# Fitting a nanobody to MXAN_3551

A surface that mixes hydrophobic side chains, positive charges and exposed backbone poses an awkward chemical problem: a binder must cover the nonpolar groups without leaving the polar ones buried and unpaired. The site considered here, on the UPF0102 protein MXAN_3551 from Myxococcus xanthus, presented all three. All structures and outcomes below were computed from models of the binding interface, and none was measured.

Target sequence: MRRAAPAERREYGNAGEEAAVRFLEAQGWRVRDRNWTCRFGELDVVAERDDLVCFVEVRMRSTATWGDPSHSVSFAKQRRVVKAALRYLFAHDLRGRMFRFDVISVVGRGERATVDHIPGAFDAGM

Starting nanobody: EVQLVESGGGLVQPGGSLTLSCAASGFTFSNYLMAWYRQAPGKKRELVAFISNDGWIFYMDSVKGRFTISRDNAKNSVYLQMNSLRAEDTAVYYCAAIGGVGATISWGQGTLVTVSS

Computed backbone of the complex, before any changes:
Amino acid sequence: MRRAAPAERREYGNAGEEAAVRFLEAQGWRVRDRNWTCRFGELDVVAERDDLVCFVEVRMRSTATWGDPSHSVSFAKQRRVVKAALRYLFAHDLRGRMFRFDVISVVGRGERATVDHIPGAFDAGM
Amino acid sequence: EVQLVESGGGLVQPGGSLTLSCAASGFTFSNYLMAWYRQAPGKKRELVAFISNDGWIFYMDSVKGRFTISRDNAKNSVYLQMNSLRAEDTAVYYCAAIGGVGATISWGQGTLVTVSS
């Protein structure tokens, strides 16, 4: 397991979010917001396509194997995302839109990063 | 078709109490996160509290300790007990049902709560 310096990890995390946004835009999503925060939680990426608003949690992975993606978001993080999303829907008057919670796992860095998109990774009711 | 009907609003003095009820039909109630939102005159609608199907409860700081959300899955109903009411709690209160993946938020028509001396 490779550990990076604090500044290098922040740059690595920023690159992962950029890869996720590029992936989403290539798939026809329009990115509404990035790193939206309120006091109850944060939303990494908010994207829309047609009538669907998608709250996307971006996960960075760095392993020696590069082949073992993490698909799970901790229960505590899921709850924070749900709280933030319920605030977001009203702050931006998105009533009547369909919504979904997705995870994007990014393995690697830069333009060679691989992206694993898990649609509907969790929901608000569970 | 999802239907939500709020009741229990009214005029109350500061420090008073009210219980709001929301009767639901047209969906599998026990699978939904249920919420109360409110809209004061001239303001945007805001989240007040929610309760998930597995009992996860959340309150906004402005109401925590004064309001209690509960649900009765056998009666397809969600409740908001409002105690120690203040003038700033004056609003139309809306019941909302929030489903799973790909779901929309469904709304009731609202019930008015007026807190005035």
């Amino acid at each position: 397991m490779r550990r990076a310096a604090p500044a290098e990890r922040r740059e690595y995390g920023n690159a992962g979010e950029e890869a996720a946004v590029r992936f989403l835009e290539a798939q026809g999503w329009r990115v509404r917001d990035r790193n939206w925060t309120c006091r109850f939680g944060e939303l990494d990426v908010v994207a829309e396509r047609d009538d669907l608003v998608c709250f996307v949690e971006v996960r960075m992975r760095s392993t020696a194997t590069w082949g073992d993606p993490s698909h799970s978001v901790s229960f505590a993080k899921q709850r924070r995302v749900v709280k933030a999303a319920l605030r977001y829907l009203f702050a931006h008057d998105l009533r009547g839109r369909m919504f979904r919670f997705d995870v994007i796992s990014v393995v690697g860095r830069g333009e060679r990063a691989t992206v694993d998109h898990i649609p509907g990774a969790f929901d608000a009711g569970m | 078709e999802v239907q939500l009907v709020e009741s229990g609003g009214g005029l109350v003095q500061p420090g008073g109490s009210l219980t709001l009820s929301c009767a639901a039909s047209g969906f599998t109630f026990s699978n939904y996160l249920m919420a109360w939102y409110r809209q004061a005159p001239g303001k945007k609608r805001e989240l007040v509290a929610f309760i998930s199907n597995d009992g996860w409860i959340f309150y906004m700081d402005s109401v925590k300790g004064r309001f209690t959300i509960s649900r009765d899955n056998a009666k397809n109903s969600v409740y908001l007990q409002m105690n120690s009411l203040r003038a700033e709690d004056t609003a139309v209160y809306y019941c909302a049902a929030i489903g799973g993946v790909g779901a929309t938020i469904s709304w009731g028509q609202g019930t008015l709560v007026t807190v005035s001396s």

Numbering runs sequentially along each chain, without an antibody scheme, and residues belong to the binder unless assigned to the target. Each design was compared with its parent, the best design up to that point.

In the starting model, Phe50, Trp56 and Phe58 of the second binding loop, CDR2, gathered around Lys83 on a target helix. CDR3 made backbone hydrogen bonds to a target strand at Phe99. From the framework, Tyr37 and Arg45 lay against target Phe90, while Asp61 formed a salt bridge with target Arg39.

## 1. Arginine at 52

With arginine in place of Ser52 in CDR2, predicted affinity increased. Serine had only grazed target Gly125, whereas arginine lay along target Gly125 and Met126 and hydrogen-bonded to the backbone of target Ala124. Reaching the target's C-terminal tail apparently outweighed the cost of approaching its like-charged Arg79. This design became the parent.

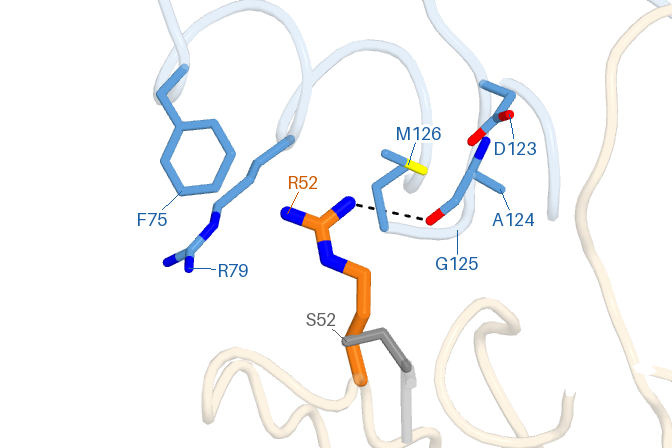
Arginine (orange) in place of Ser52 (gray), with target residues including Arg79, Ala124, Gly125 and Met126 in blue. The close-ups each come from a single predicted structure, whose polar contacts are dashed; the text follows the consensus of the predictions, so the two can differ.

## 2. Glycine at 103, arginine at 104

Glycine in place of Ala103 and arginine in place of Thr104, both in CDR3, were together computed to be favorable. Position 103 kept its backbone hydrogen bond with target Phe99. Like threonine, arginine rested on target Met98, but it added a salt bridge to target Asp51 and a hydrogen bond to the backbone of target Gly96. Elsewhere, the Gly100 backbone gained a hydrogen bond to target Asp123. Both changes were carried forward.

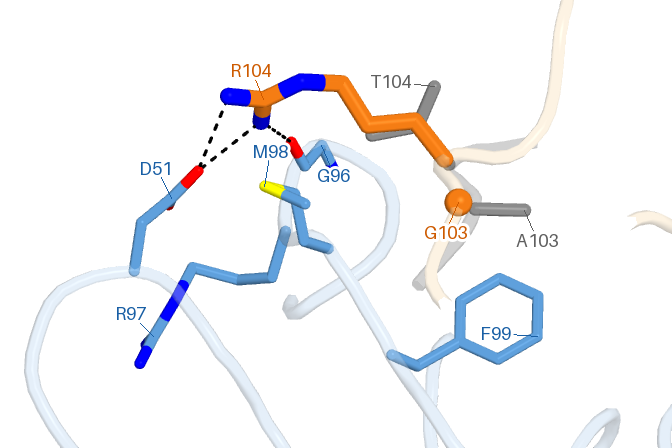
Glycine in place of Ala103 and arginine in place of Thr104, with target Asp51, Gly96, Met98 and Phe99.

## 3. Alanine at 103

Restoring alanine in place of Gly103 left predicted binding about the same. The backbone bond to target Phe99 persisted, although Gly100 lost its bond to target Asp123. This reversal suggested that Arg104 had supplied most of the preceding gain. The parent kept glycine.

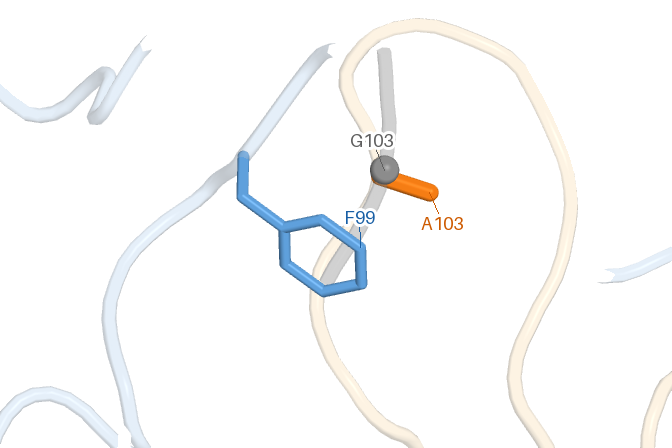
Alanine in place of Gly103, beside target Phe99.

## 4. Threonine at 52

Threonine in place of Arg52 made predicted binding much weaker. The short side chain only brushed target Ala124 and Gly125, giving up arginine's hydrogen bond, and both Asn31 and Asp54 lost contact with target Met126. Like serine, threonine seemed to lack the reach to hold the tail.

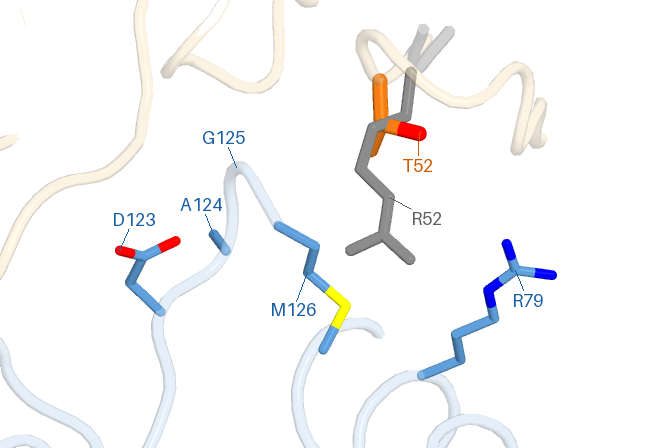
Threonine in place of Arg52, with target Arg79 and Asp123 through Met126.

## 5. Aspartate at 31, glutamate at 104

Aspartate in place of Asn31 in CDR1, combined with glutamate in place of Arg104, had a strongly negative predicted effect. In the parent, Asn31 shared a backbone hydrogen bond with target Met126, and Arg104 paired with target Asp51. Glutamate could have turned that pairing into repulsion, but the complex was not modelled reliably, and the changes were not tested separately.

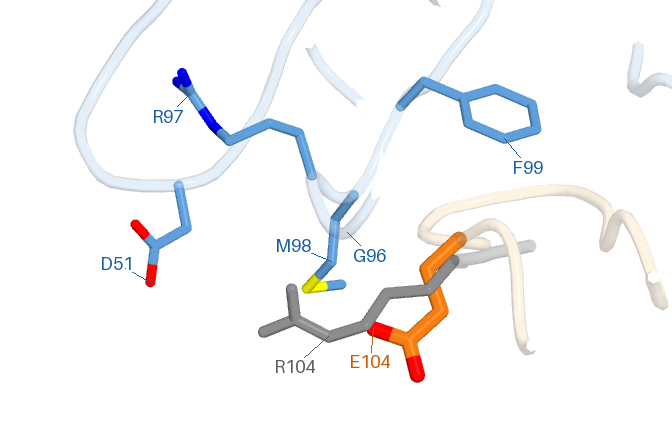
Glutamate in place of Arg104, with target Asp51 and Gly96 through Phe99.

## 6. Aspartate at 52, isoleucine at 56

Predicted affinity decreased sharply with aspartate in place of Arg52 and isoleucine in place of Trp56. The original CDR2 residues had engaged the target's tail and helix, respectively. No trustworthy arrangement of the partners emerged, so the loss could not be apportioned between the changes.

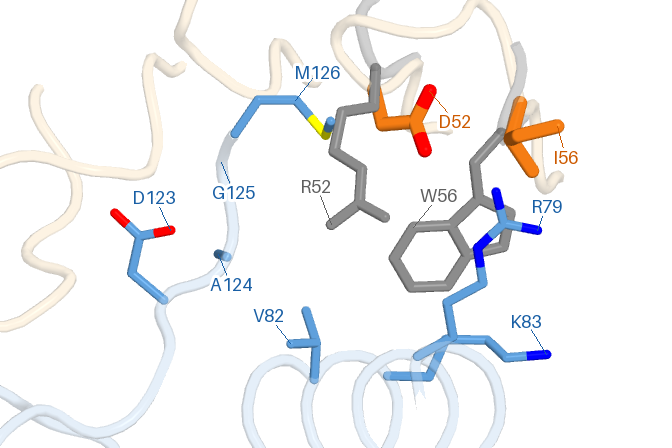
Aspartate in place of Arg52 and isoleucine in place of Trp56, laid onto the parent's pose near target Arg79, Lys83 and Ala124.

## 7. Isoleucine at 56

Isoleucine in place of Trp56, on its own, was predicted to destabilize the complex greatly. Tryptophan had spread across target Arg79, Val82 and Lys83. Its broad ring suits such a patch, because arginine and lysine offer long hydrocarbon stems as well as charges. Isoleucine probably covered too little, though this design's placement was uncertain.

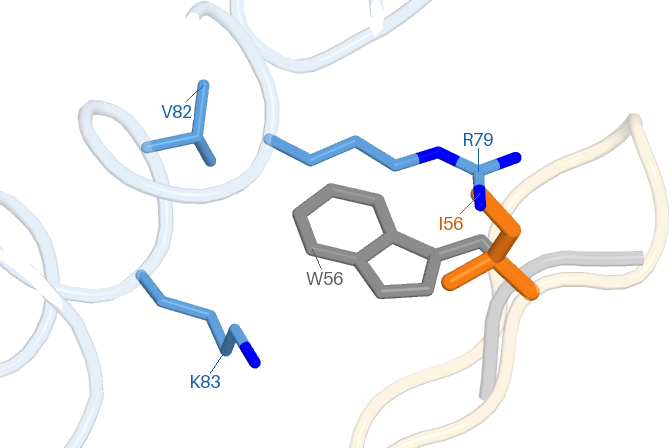
Isoleucine in place of Trp56, superimposed on the parent's pose with target Arg79, Val82 and Lys83.

## 8. Tyrosine at 99, proline at 103

Tyrosine in place of Gly99 with proline in place of Gly103 was computed to be highly unfavorable, and yielded no dependable structure. Gly99 had skimmed target Asp123 and Gly125, where a ring might not fit. Proline, which restricts the backbone and lacks an amide hydrogen, might have disrupted pairing with target Phe99. Either CDR3 change could have been responsible.

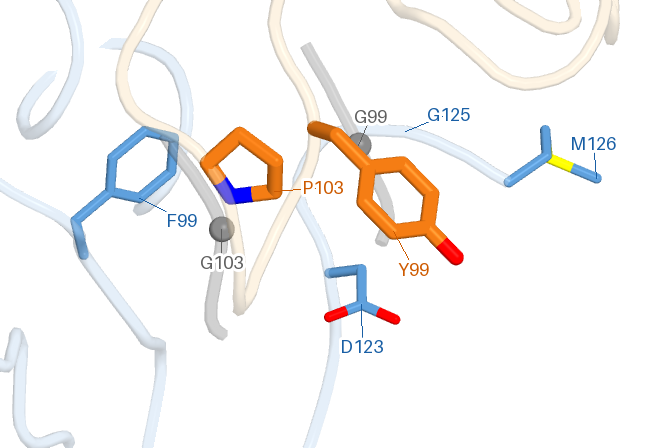
Tyrosine in place of Gly99 and proline in place of Gly103, with target Phe99, Asp123, Gly125 and Met126.

## 9. Isoleucine at 33

With isoleucine in place of Leu33 in CDR1, predicted binding was far weaker. Leucine had nestled against target Ala124, while the variant could not be positioned with confidence. Since these residues are isomers, the result suggested that shape mattered here, with branching next to the backbone perhaps fitting poorly.

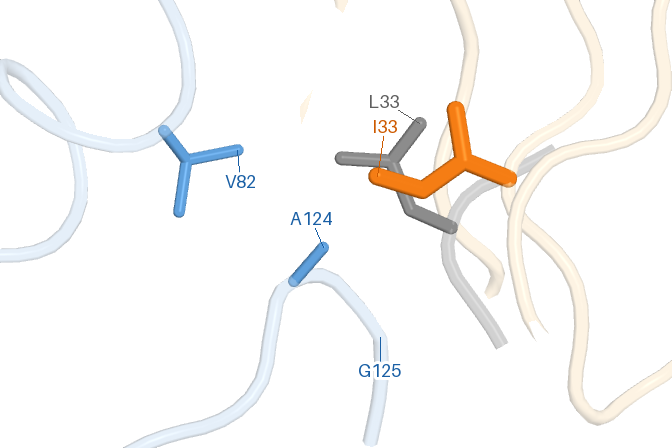
Isoleucine in place of Leu33, with target Val82, Ala124 and Gly125.

## 10. Methionine at 104

The predicted effect of methionine in place of Arg104 was roughly neutral. The polar links to target Asp51 and Gly96 disappeared, leaving light contact with target Arg97 and Phe99. Meanwhile, Arg45 gained a salt bridge to target Asp93, and Leu33 and Leu47 met target Leu86, possibly compensating. Arginine stayed in the parent, but its salt bridge appeared dispensable.

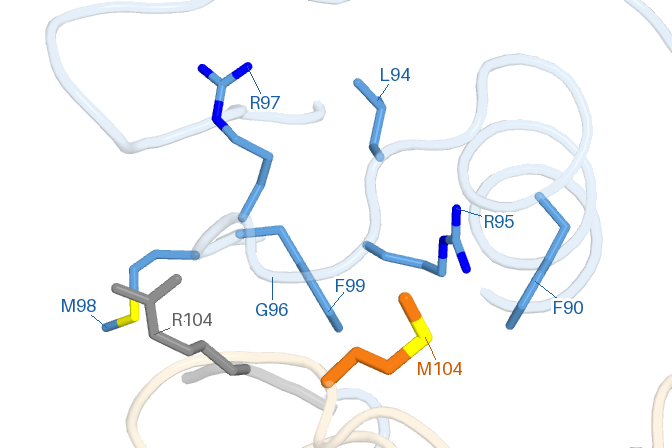
Methionine in place of Arg104, with target Phe90 and Leu94 through Phe99.

## 11. Aspartate at 56, lysine at 101

Aspartate in place of Trp56, together with lysine in place of Val101 in CDR3, decreased predicted affinity. Aspartate touched target Arg79 and formed a salt bridge with target Lys83, but no longer reached target Val82. Valine had contacted target Gly120, whereas lysine found no lasting partner. The new charge pair apparently could not repay the combined losses.

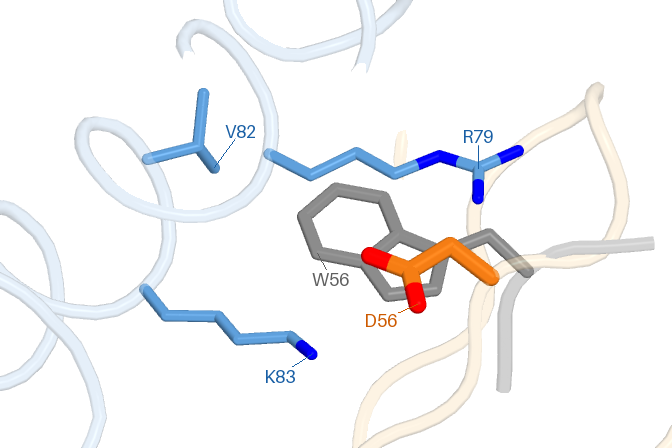
Aspartate in place of Trp56, with target Arg79, Val82 and Lys83.

## 12. Tyrosine at 50

Tyrosine in place of Phe50 in CDR2 had a large negative predicted effect. Phenylalanine had sat against target Lys83 and Leu86. Burying an added hydroxyl without a partner may have been costly, but the model was too uncertain to show this.

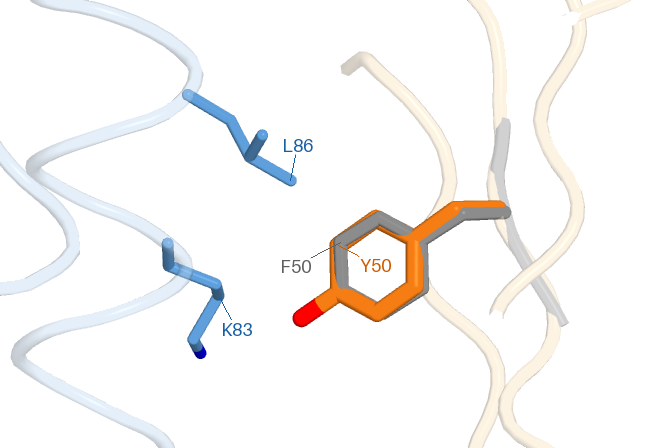
Tyrosine in place of Phe50, laid onto the parent's pose beside target Lys83 and Leu86.

## 13. Tyrosine at 31, asparagine at 104

Tyrosine in place of Asn31 and asparagine in place of Arg104 were jointly predicted to destabilize the complex. Position 31 lost its backbone hydrogen bond with target Met126 and only grazed the tail. Asn104 still touched target Met98 but lacked arginine's polar links. Because methionine had shed those links without penalty, their loss alone was an incomplete explanation.

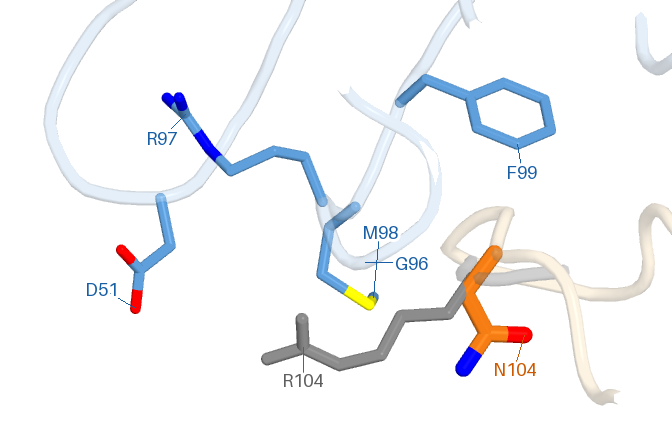
Asparagine in place of Arg104, with target Asp51, Gly96 and Met98.

## 14. Arginine at 33

Predicted affinity fell steeply with arginine in place of Leu33. No reliable binding geometry was obtained. As with isoleucine, a plausible reading was that the space beside target Ala124 suited leucine's shape, and arginine brought both extra length and charge.

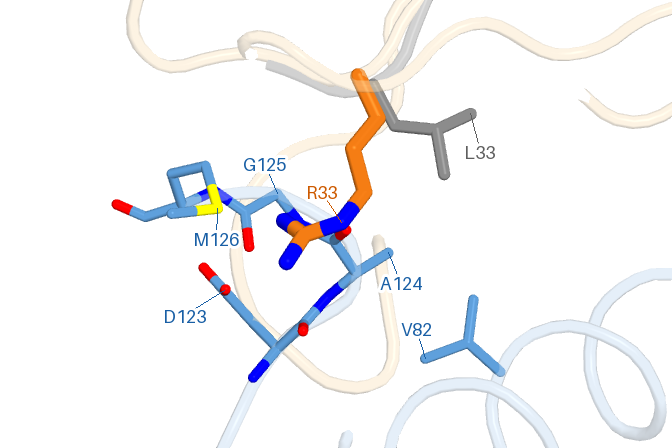
Arginine in place of Leu33, superimposed on the parent's pose near target Val82, Asp123 and Ala124.

## 15. Tyrosine at 102

Tyrosine in place of Gly102 in CDR3 made predicted binding much stronger. Glycine had scarcely engaged the target strand, whereas tyrosine lay against target Leu52, Met98 and Arg100 and hydrogen-bonded to that arginine. Filling this space apparently outweighed losses elsewhere, including the backbone bond from Asn31 to target Met126 and the contact of Phe50 with target Leu86. This design became the parent.

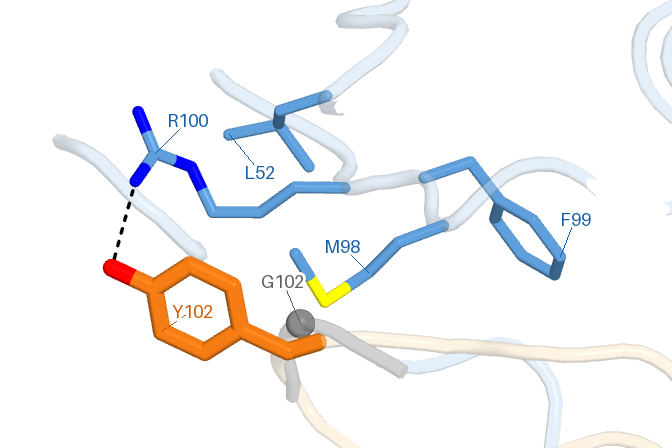
Tyrosine in place of Gly102, with target Leu52, Met98, Phe99 and Arg100.

## 16. Tyrosine at 56

Tyrosine in place of Trp56 was computed to be strongly unfavorable. It retained contact with target Arg79 and hydrogen-bonded to target Lys83 but, like aspartate, missed target Val82. Gly100 also lost its bond to target Asp123. An aromatic ring alone seemed insufficient without tryptophan's breadth.

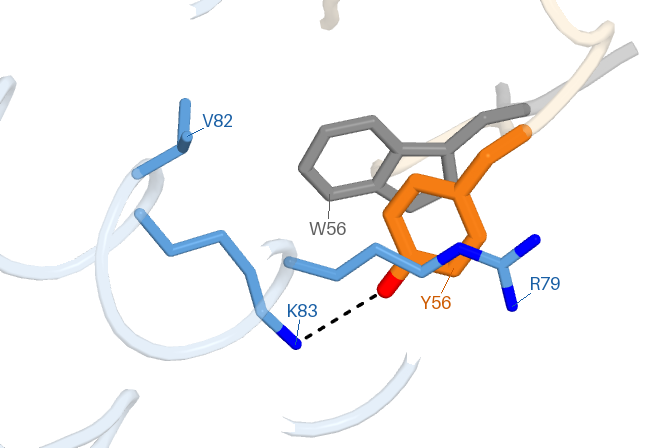
Tyrosine in place of Trp56, with target Arg79, Val82 and Lys83.

## 17. Threonine at 52, tyrosine at 58

Threonine in place of Arg52, paired with tyrosine in place of Phe58, greatly decreased predicted affinity. Tyr58 preserved the contacts with target Phe40 and Lys83, while Thr52 again made only glancing contact with the tail. Threonine's earlier result made it the likelier cause, and the effect of Tyr58 alone remained unknown.

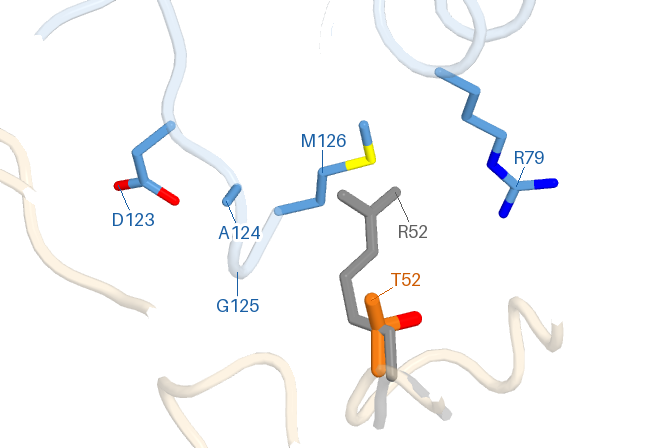
Threonine in place of Arg52, with target Arg79, Ala124, Gly125 and Met126.

## What the predictions favored

Design 15 was the best overall, with far stronger predicted binding than the start. It carried Arg52, Tyr102, Gly103 and Arg104.

Final nanobody: EVQLVESGGGLVQPGGSLTLSCAASGFTFSNYLMAWYRQAPGKKRELVAFIRNDGWIFYMDSVKGRFTISRDNAKNSVYLQMNSLRAEDTAVYYCAAIGGVYGRISWGQGTLVTVSS

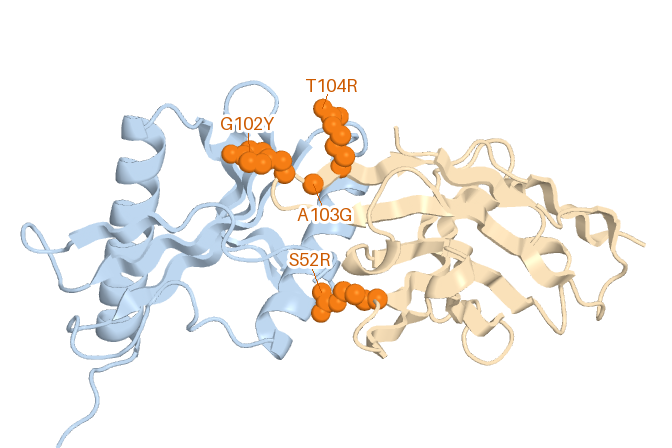
The whole final complex, with the target pale blue, the binder pale orange and the side chains that differ from the start as orange spheres.

The predictions favored a binder that engaged the target's helix, tail and strand together. The helix called for broad tryptophan at 56 and phenylalanine at 50, and the tail for long, hydrogen-bonding arginine at 52 with leucine at 33. Along the strand, they favored tyrosine at 102, glycine or alanine at 103 with its backbone paired, and a long side chain at 104, either arginine or methionine. Framework contacts with target Phe90 and Arg39 appeared in both the starting and final models, but their importance was untested.

The predictions argued against shortening residues 52 or 56, even when the replacement offered a new polar bond. Proline at 103 and glutamate at 104 were suspect, although each was tried only alongside another change. Seemingly conservative swaps also deserved caution, since moving a branch at 33 or adding a hydroxyl at 50 sharply weakened predicted binding.